Nanobody Recognition of an Acid-Fringed Nonpolar Patch on ZapA

The target is the cell division protein ZapA from an unclassified member of the Betaproteobacteria, a small protein that associates with the division protein FtsZ. The surface considered here combines helix, strand and loop. Its nonpolar part includes Pro19, Leu22, Ala26, Phe29, Ala74, Met77 and Leu78. Beside these lie three acids, Glu17, Glu21 and Glu25, and at another edge a polar stretch, Asp71, Asn72 and Gln73. The chemical problem is to cover greasy surface while coming to terms with the negative charge and polar groups around it.

The binder is a nanobody, a single antibody domain that recognizes its target mainly through three loops, CDR1, CDR2 and CDR3. Residues are numbered sequentially along each chain, not by an antibody scheme. All structures and all effects on binding described here were computed with a structure prediction model; none was measured.

Target sequence: MGVRFKVVIGEQVYAIEVPEELLREAAEFHAKLDRDMDRGWQMGRQFVDRPDPLQRCQVVADKLLTSIIHDNQATAMLMAGYIAQRMPGAIGVDIDTSGEMQNTELLYA

Starting nanobody sequence: QVQLVESGGALVQPGGSLRLSCAASGFKSNPAYMRWYRQAPGKEREWVAGMFSILDSRSYEDSVKGRFTISRDDARNTVYLQMNSLKPEDTAVYYCNVLRWRSYWGQGTQVTVSS

The starting design had no reliably predicted placement on the target, so its contacts could not be described. Each variant below was compared with the running best at that point.

1. Ser29Asn/Leu99Phe changed one residue in CDR1 and one in CDR3. The variant was expected to be a weaker binder, and the starting design remained the running best. Asn29 is larger than serine but still polar; Phe99 replaces a branched nonpolar side chain with a flat aromatic one. Neither design had a dependable placement, so no contact explains the result, and the two changes cannot be separated.

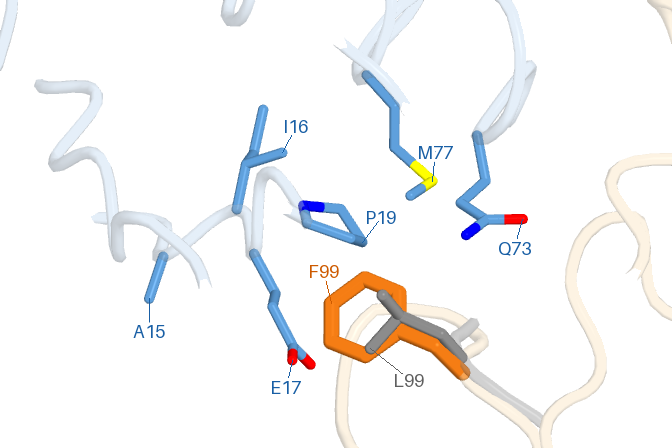
Close-up of Leu99Phe, with the old side chain in gray, the new one in orange and the target's Ala15, Ile16, Glu17, Pro19, Gln73 and Met77 in blue. In every panel, a dashed line is a polar contact in that particular model; only those that persist from model to model count as bonds in the text.

2. Ser57Thr/Leu99Ile paired a CDR2 change with one in CDR3. A weaker binder was again the prediction, and neither change was kept. Both are conservative: threonine adds a methyl group to serine's hydroxyl-bearing side chain, and isoleucine is an isomer of leucine, branched nearer the backbone. With no trustworthy pose before or after, the cause stays open.

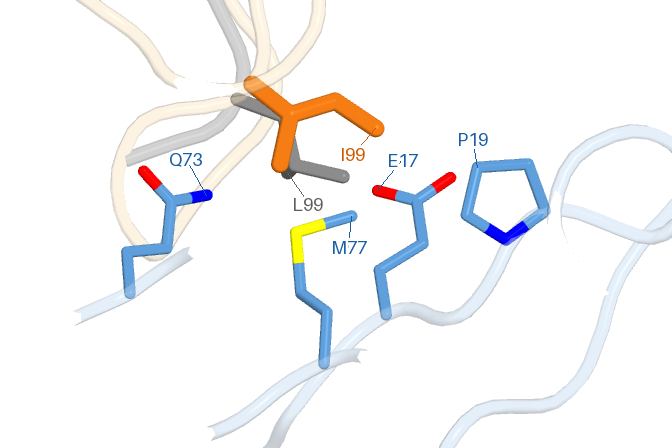
Close-up of Leu99Ile, with the target's Glu17, Pro19, Gln73 and Met77.

3. Arg100Gly removed a long, positively charged side chain from CDR3. The variant was expected to be a stronger binder than the starting design, and it became the running best. It also had a describable interface, in which Gly100 only grazed the target's Gln73 and Met77. The gain therefore owed little to new contacts by residue 100 itself. A plausible inference is that a bulky side chain was poorly accommodated there.

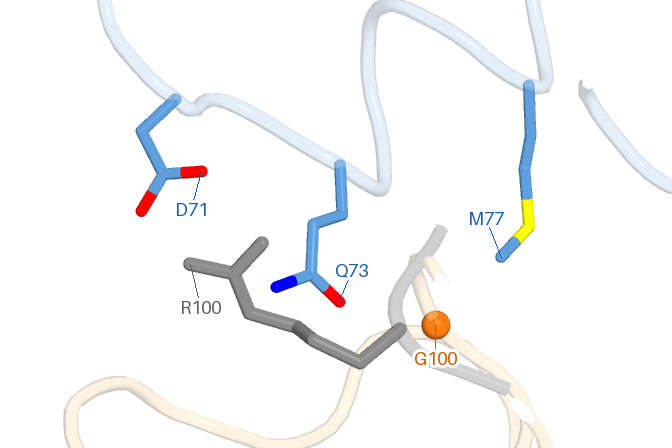
Close-up of Arg100Gly, with the target's Asp71, Gln73 and Met77.

4. Leu99Asn exchanged a nonpolar CDR3 side chain for a polar amide. The variant was expected to be a far weaker binder, so Leu99 was retained. In the running best, Leu99 lay against Glu17, Pro19 and Met77 of the target; with Asn99, no reliable placement remained. The likely reason is polarity: asparagine is a poor substitute for leucine beside Pro19 and Met77.

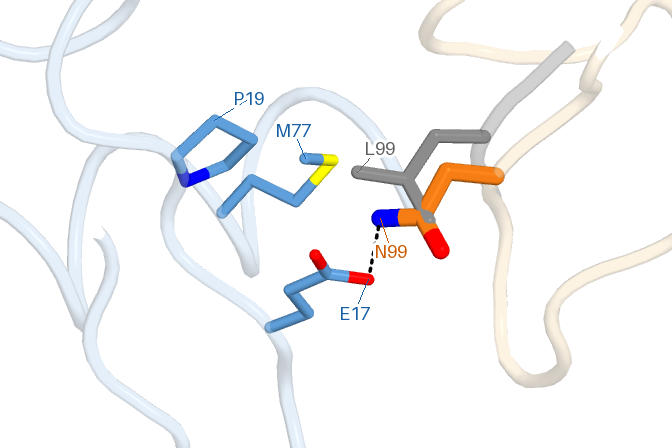
Close-up of Leu99Asn, with the target's Glu17, Pro19 and Met77.

5. Tyr33Arg/Gly50Glu introduced a base in CDR1 and an acid in CDR2. It was expected to be a far weaker binder than the running best, which stood. Tyr33 had rested against the target's Pro19 and Glu25 and hydrogen-bonded to Glu25, while Gly50 came only lightly near Glu25. The variant lost its dependable pose. Glu50 would probably have placed negative charge close to Glu25, but the pair does not show how much each change contributed.

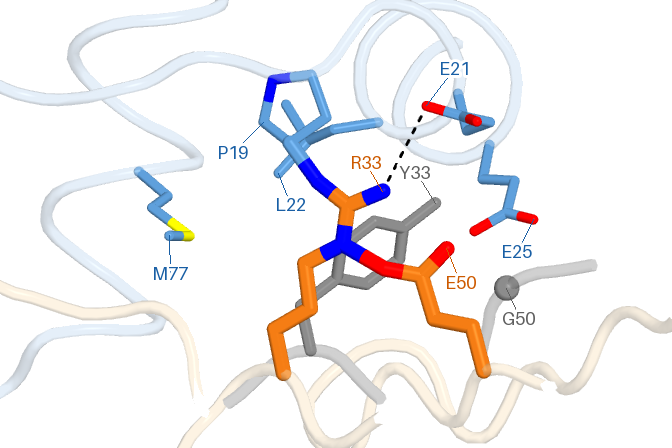
Close-up of Tyr33Arg/Gly50Glu, with the target's Pro19, Glu21, Leu22, Glu25 and Met77.

6. Phe52Tyr/Leu55Val/Arg58Pro altered three CDR2 positions. The predicted effect was a far weaker binder, and all three changes were dropped. Phe52 had covered the target's Leu22, Ala74, Met77 and Leu78; Leu55 had filled space by Ala26, Phe29 and Leu78; Arg58 had made slight contact with Glu25. None of this survived in a reliable pose. Tyr52 adds a polar hydroxyl and Val55 is smaller than leucine, either of which may have weakened the nonpolar contact, but the blame cannot be divided.

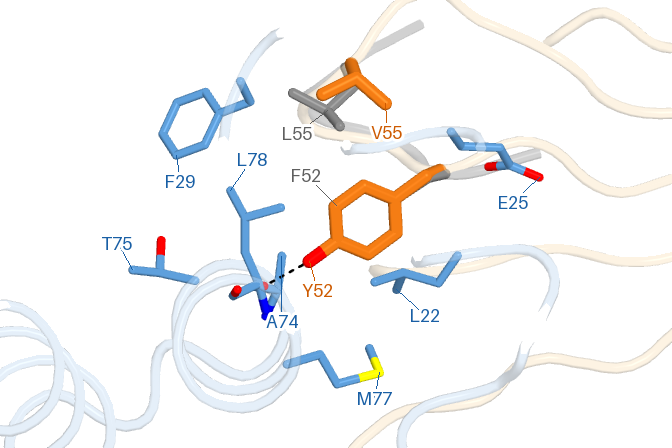
Close-up of Phe52Tyr/Leu55Val, with the target's Leu22, Glu25, Phe29, Ala74, Thr75, Met77 and Leu78.

7. Phe52Leu kept the CDR2 residue nonpolar but removed its aromatic ring. This variant was expected to be a weaker binder, and Phe52 stayed. Where phenylalanine had lain across Leu22, Ala74, Met77 and Leu78, Leu52 made only light contact with Glu25, Ala74 and Leu78. Elsewhere, Ile54 gave up its contact with Leu78, and the backbone of Trp101 its hydrogen bond to Gln73. Leucine's smaller size probably left the patch less well covered.

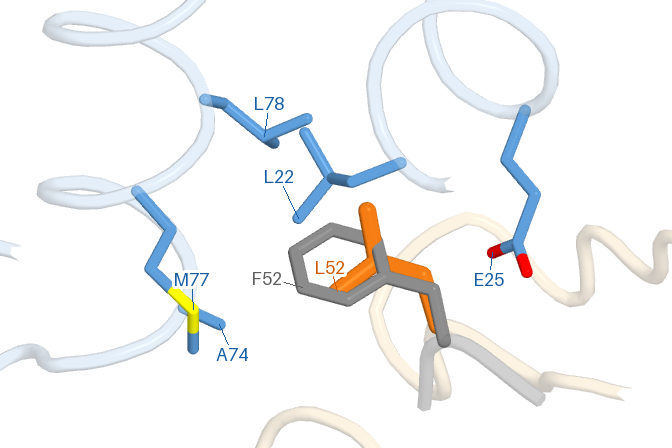
Close-up of Phe52Leu, with the target's Leu22, Glu25, Ala74, Met77 and Leu78.

8. Phe52Glu put an acid at the same CDR2 position. A far weaker binder was predicted, and the running best was unchanged. The phenylalanine contacts with Leu22, Ala74, Met77 and Leu78 gave way to no dependable placement at all. Here the inference is straightforward: a charged carboxylate is ill suited to a nonpolar patch, particularly one with the target's own Glu25 nearby.

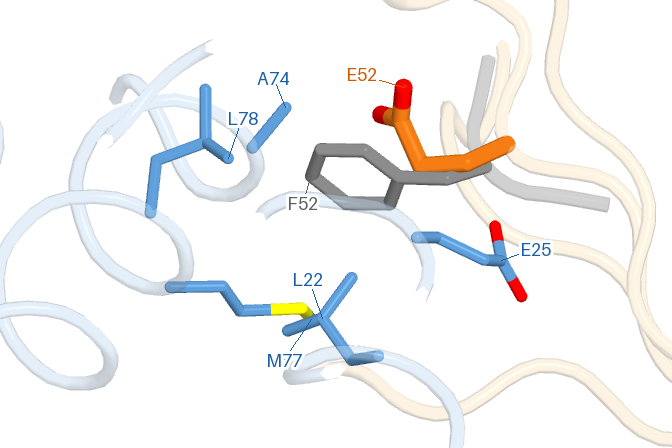
Close-up of Phe52Glu, the variant laid onto the earlier design's pose, with the target's Leu22, Glu25, Ala74, Met77 and Leu78.

9. Asn30Pro/Ile54Leu/Arg58Thr combined one CDR1 change with two in CDR2. Together they were expected to give a stronger binder, and all three were carried forward. The contacts do not explain why. Residue 30 had no steady contact before or after, Leu54 kept isoleucine's contacts with Ala74 and Leu78, and Thr58 lost arginine's slight contact with Glu25. Phe52 also ceased to touch Met77. The gain belongs to the set, not to any one member.

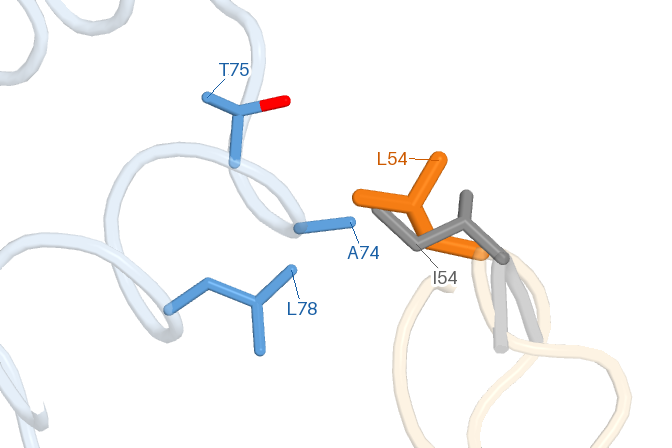
Close-up of Ile54Leu, with the target's Ala74, Thr75 and Leu78.

10. Tyr33Leu/Arg35Phe replaced two CDR1 residues with purely nonpolar ones. The variant was expected to be a far weaker binder, and neither change was adopted. Tyr33 had been in contact with Pro19, Glu21, Leu22, Glu25 and Met77 and hydrogen-bonded to Glu25; Arg35 had formed a salt bridge with Glu21. The variant had no reliable pose. Leucine cannot supply tyrosine's hydrogen bond, nor phenylalanine arginine's charge, so lost polar pairing with the acids is a reasonable, though unseparated, explanation.

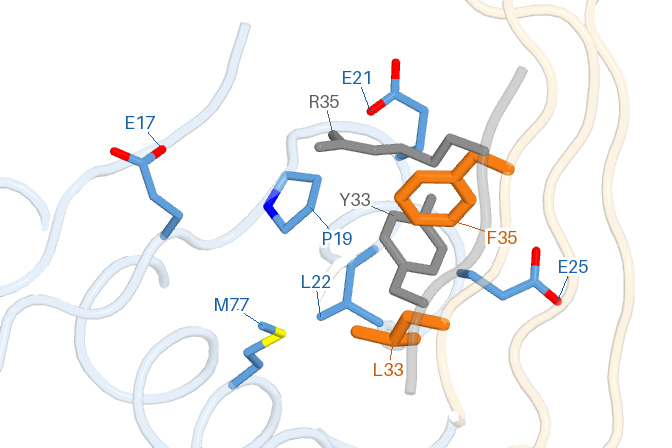
Close-up of Tyr33Leu/Arg35Phe, with the target's Glu17, Pro19, Glu21, Leu22, Glu25 and Met77.

11. Met34Tyr substituted an aromatic residue for a flexible nonpolar one in CDR1. It was expected to be a stronger binder and became the running best. Residue 34 had no steady target contact in either design, so any benefit was probably indirect. Nearby, Ser29 gained hydrogen bonds to Gln73 through both side chain and backbone, and the backbone of Pro30 gained another. Against this, Tyr33 moved off Glu21, Trp47 lost a hydrogen bond to Glu21, and Leu54 lost contact with Leu78.

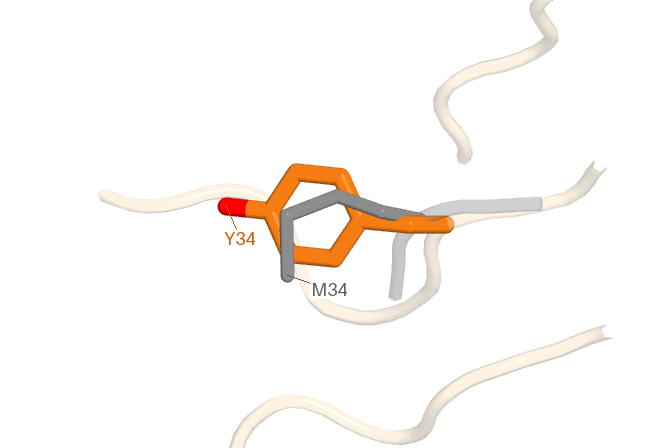
Close-up of Met34Tyr, where no target residue is close enough to be drawn.

12. Tyr33Arg, made alone, exchanged a CDR1 aromatic for a long basic side chain. The prediction was a far weaker binder, and Tyr33 was kept. Tyrosine had touched Pro19, Leu22, Glu25 and Met77 and hydrogen-bonded to Glu25. Arg33 formed salt bridges with Glu21 and Glu25 and lay against Pro19 and Glu21, but no longer covered Leu22 or Met77. Charge pairing apparently did not repay the lost aromatic, nonpolar contact.

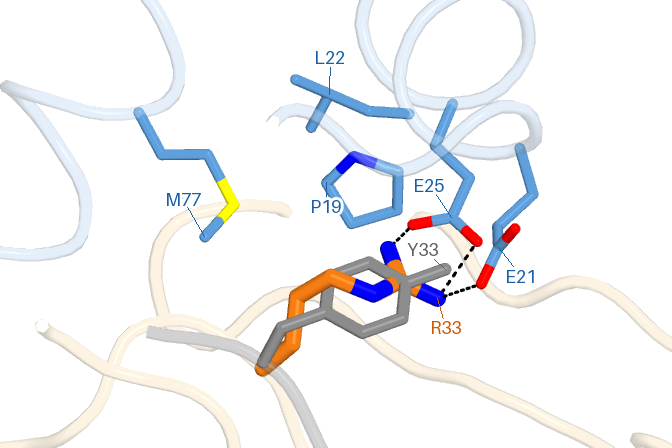
Close-up of Tyr33Arg, with the target's Pro19, Glu21, Leu22, Glu25 and Met77.

13. Ser29Gln/Thr58Lys/Ser59Lys lengthened one CDR1 side chain and added two positive charges to CDR2. The variant was expected to be a far weaker binder, leaving the running best in place. Ser29 had hydrogen-bonded to Asp71 and Gln73, Thr58 had lightly met Glu25, and Ser59 had touched Glu21 and Glu25 with a hydrogen bond to the latter. No dependable pose remained. Glutamine's greater size may have disturbed the compact serine contacts, but the three changes were not tested apart.

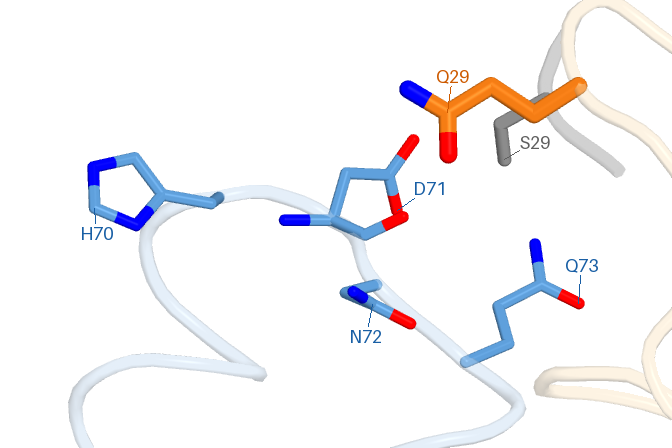
Close-up of Ser29Gln, with the target's His70, Asp71, Asn72 and Gln73.

14. Gly50Arg/Ser59His brought a basic side chain and an aromatic ring into CDR2. The pair was expected to be a far stronger binder, and both changes were carried forward. Gly50 had only brushed Glu25; Arg50 formed a salt bridge with it and lay against Glu21, despite sitting near the like charge of the target's Arg24. His59 kept contact with Glu25 but lost serine's hydrogen bond and its contact with Glu21. Opposite charges meeting at Arg50 probably helped, though the pair does not isolate that effect. Arg35 also exchanged a salt bridge with Glu17 for one with Glu21.

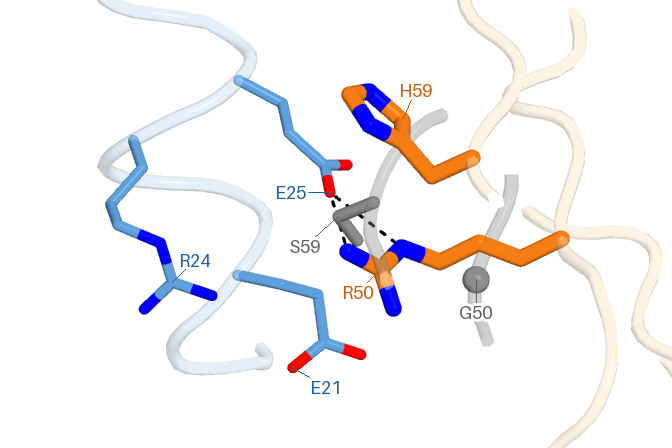
Close-up of Gly50Arg/Ser59His, with the target's Glu21, Arg24 and Glu25.

15. Tyr33Lys placed a flexible basic chain at the CDR1 position. A far weaker binder was expected, and tyrosine remained. Tyr33 had covered Pro19, Leu22 and Met77 and hydrogen-bonded to Glu25; Lys33 offered a salt bridge with Glu21 instead. Phe52 now reached Pro19, Glu21 and Glu25, while Ser29 lost its contacts with Asp71 and the backbone of Pro30 its hydrogen bond to Gln73. One ionic contact seems a poor exchange for tyrosine's broad nonpolar coverage.

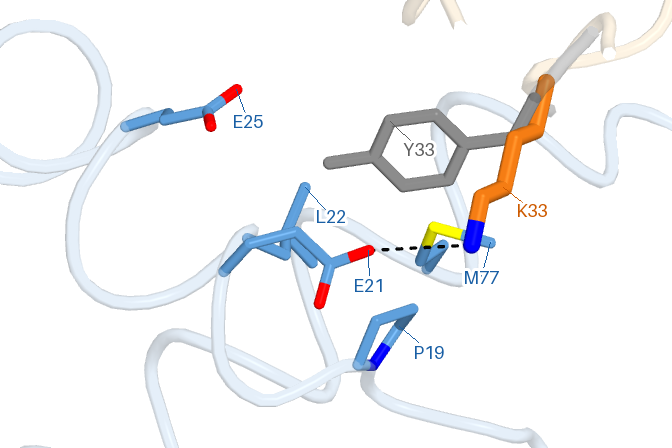
Close-up of Tyr33Lys, with the target's Pro19, Glu21, Leu22, Glu25 and Met77.

16. Tyr33Arg/Trp101Ile changed aromatic residues in CDR1 and CDR3. The variant was expected to be a far weaker binder, and neither change was kept. Besides the Tyr33 contacts, the running best had Trp101 against Ile16, Ile68, Asp71, Asn72, Gln73 and Ala76, with hydrogen bonds to Asp71 and, through its backbone, Gln73. The variant had no reliable pose. Isoleucine is smaller and lacks tryptophan's polar ring nitrogen, but its share of the loss is unknown.

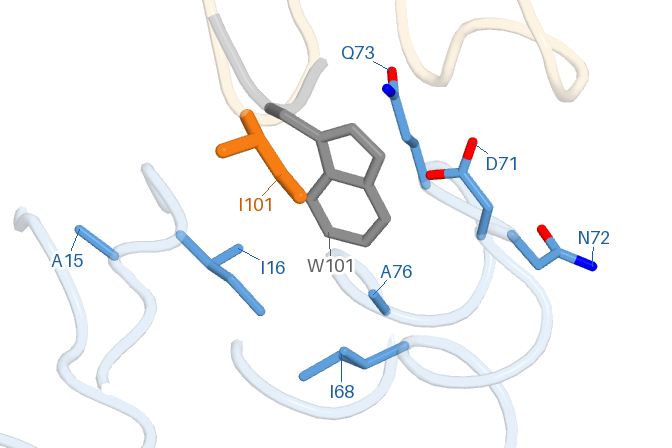
Close-up of Trp101Ile, with the target's Ala15, Ile16, Ile68, Asp71, Asn72, Gln73 and Ala76.

17. Ser57Gly removed a small polar side chain from CDR2. The variant was expected to bind about as well as the running best, which was left unchanged. Ser57 had made only slight contact with Glu25, and Gly57 made none that was steady; Leu54 meanwhile regained contact with Leu78. So small an initial contribution is consistent with the negligible effect.

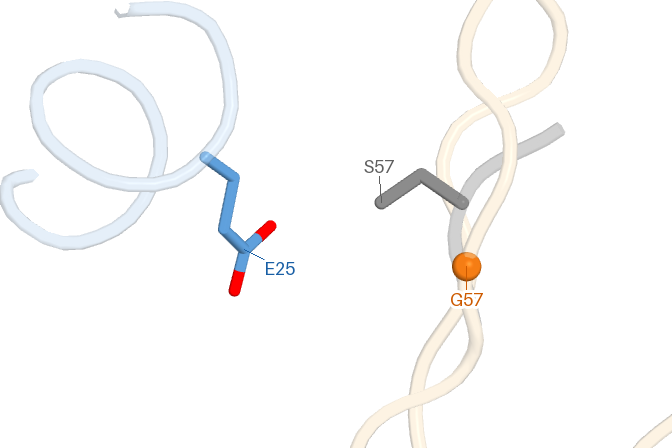
Close-up of Ser57Gly, with the target's Glu25.

18. Gly100Pro put a rigid, bulkier residue in CDR3. It was expected to be a far weaker binder, so Gly100 stayed. Glycine had lightly touched Gln73, whereas Pro100 lay against Gln73 and Met77 and made a backbone-to-backbone hydrogen bond with Glu17. Yet the hydrogen bonds from Ser29 and the Pro30 backbone to Gln73 disappeared. Proline's added bulk may have displaced the neighboring loop, so that local gains came at a wider cost.

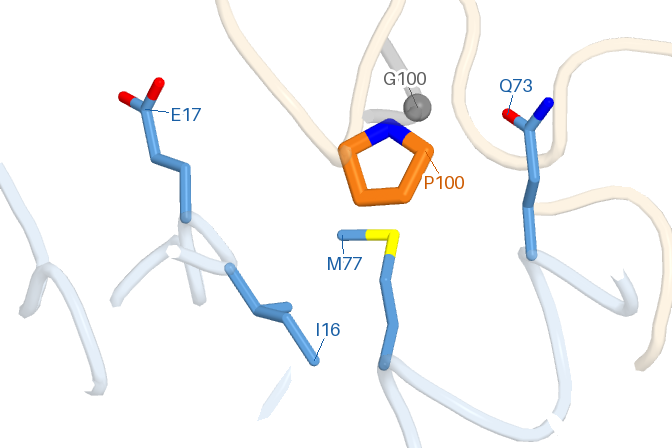
Close-up of Gly100Pro, with the target's Ile16, Glu17, Gln73 and Met77.

19. Pro31Val/Tyr33His/Leu54Arg changed two CDR1 residues and one in CDR2. The variant was expected to be a far weaker binder, and none of the three was retained. Pro31 had only skimmed Gln73, and Val31 had no steady contact. His33 kept just a slight touch on Pro19 and Met77, losing Leu22 and the hydrogen bond to Glu25. Arg54 reached Phe29, Ala74 and Leu78, where leucine had met Ala74 alone. Ser29 lost its hydrogen bonds to Gln73. Histidine's smaller, more polar ring probably covered the patch less well, but the effects remain entangled.

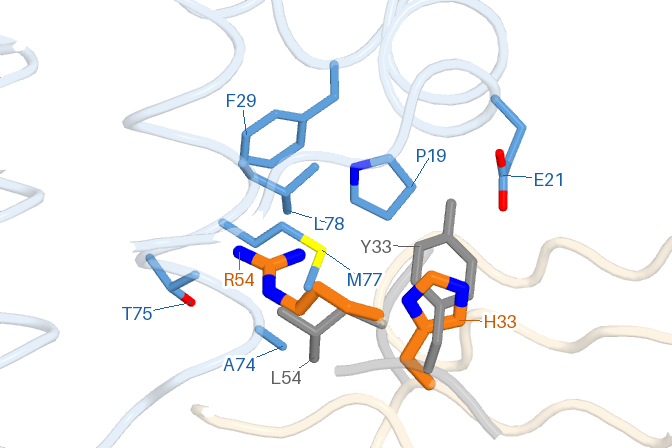
Close-up of Tyr33His/Leu54Arg, with the target's Pro19, Glu21, Phe29, Ala74, Thr75, Met77 and Leu78.

The overall best was the Gly50Arg/Ser59His variant, which also carried Arg100Gly, Asn30Pro, Ile54Leu, Arg58Thr and Met34Tyr. It was expected to be a far stronger binder than the starting design, with a confidently predicted interface.

Final nanobody sequence: QVQLVESGGALVQPGGSLRLSCAASGFKSPPAYYRWYRQAPGKEREWVARMFSLLDSTHYEDSVKGRFTISRDDARNTVYLQMNSLKPEDTAVYYCNVLGWRSYWGQGTQVTVSS

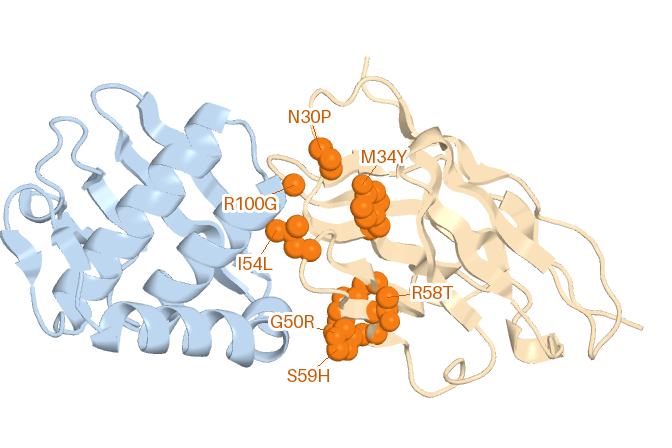
The whole final complex, with the target in pale blue, the binder in pale orange and the side chains that differ from the start shown as orange spheres.

What this target wants from a binder, as far as the predictions go, is nonpolar coverage at the center and well-placed polar or basic groups at the edges. They favor tyrosine at binder position 33, where it combines contact with Pro19, Leu22 and Met77 with a hydrogen bond to Glu25. Arginine and lysine each failed there alone, despite finding acids to pair with; leucine and histidine failed only in combinations. Phenylalanine is favored at 52: leucine was weaker and glutamate far weaker, while tyrosine was tried only alongside other changes.

In CDR3, the predictions favor leucine at 99, against Glu17, Pro19 and Met77, with the clearest evidence being the loss with asparagine. They favor glycine at 100, since both arginine and proline were worse. Trp101 has the broadest contacts, reaching Ile16, Ile68, Ala76 and the polar stretch, but its importance was never tested alone.

Around the edges, Arg35 and Arg50 meet Glu21 and Glu25, and a small serine at 29 hydrogen-bonds to Asp71 and Gln73. These roles are reasonable but less certain, because changes at all three positions came in combinations. The same caution applies to leucine at 54 and 55. Tyrosine at 34 helped without touching the target, and position 57 tolerated glycine.

The predictions advise against an acid facing the nonpolar patch or the target's glutamates, a polar amide at 99, and bulk at 100. They also advise against trading aromatic coverage for a salt bridge: positive charge appears useful beside the patch, at 35 and 50, but not in place of Tyr33.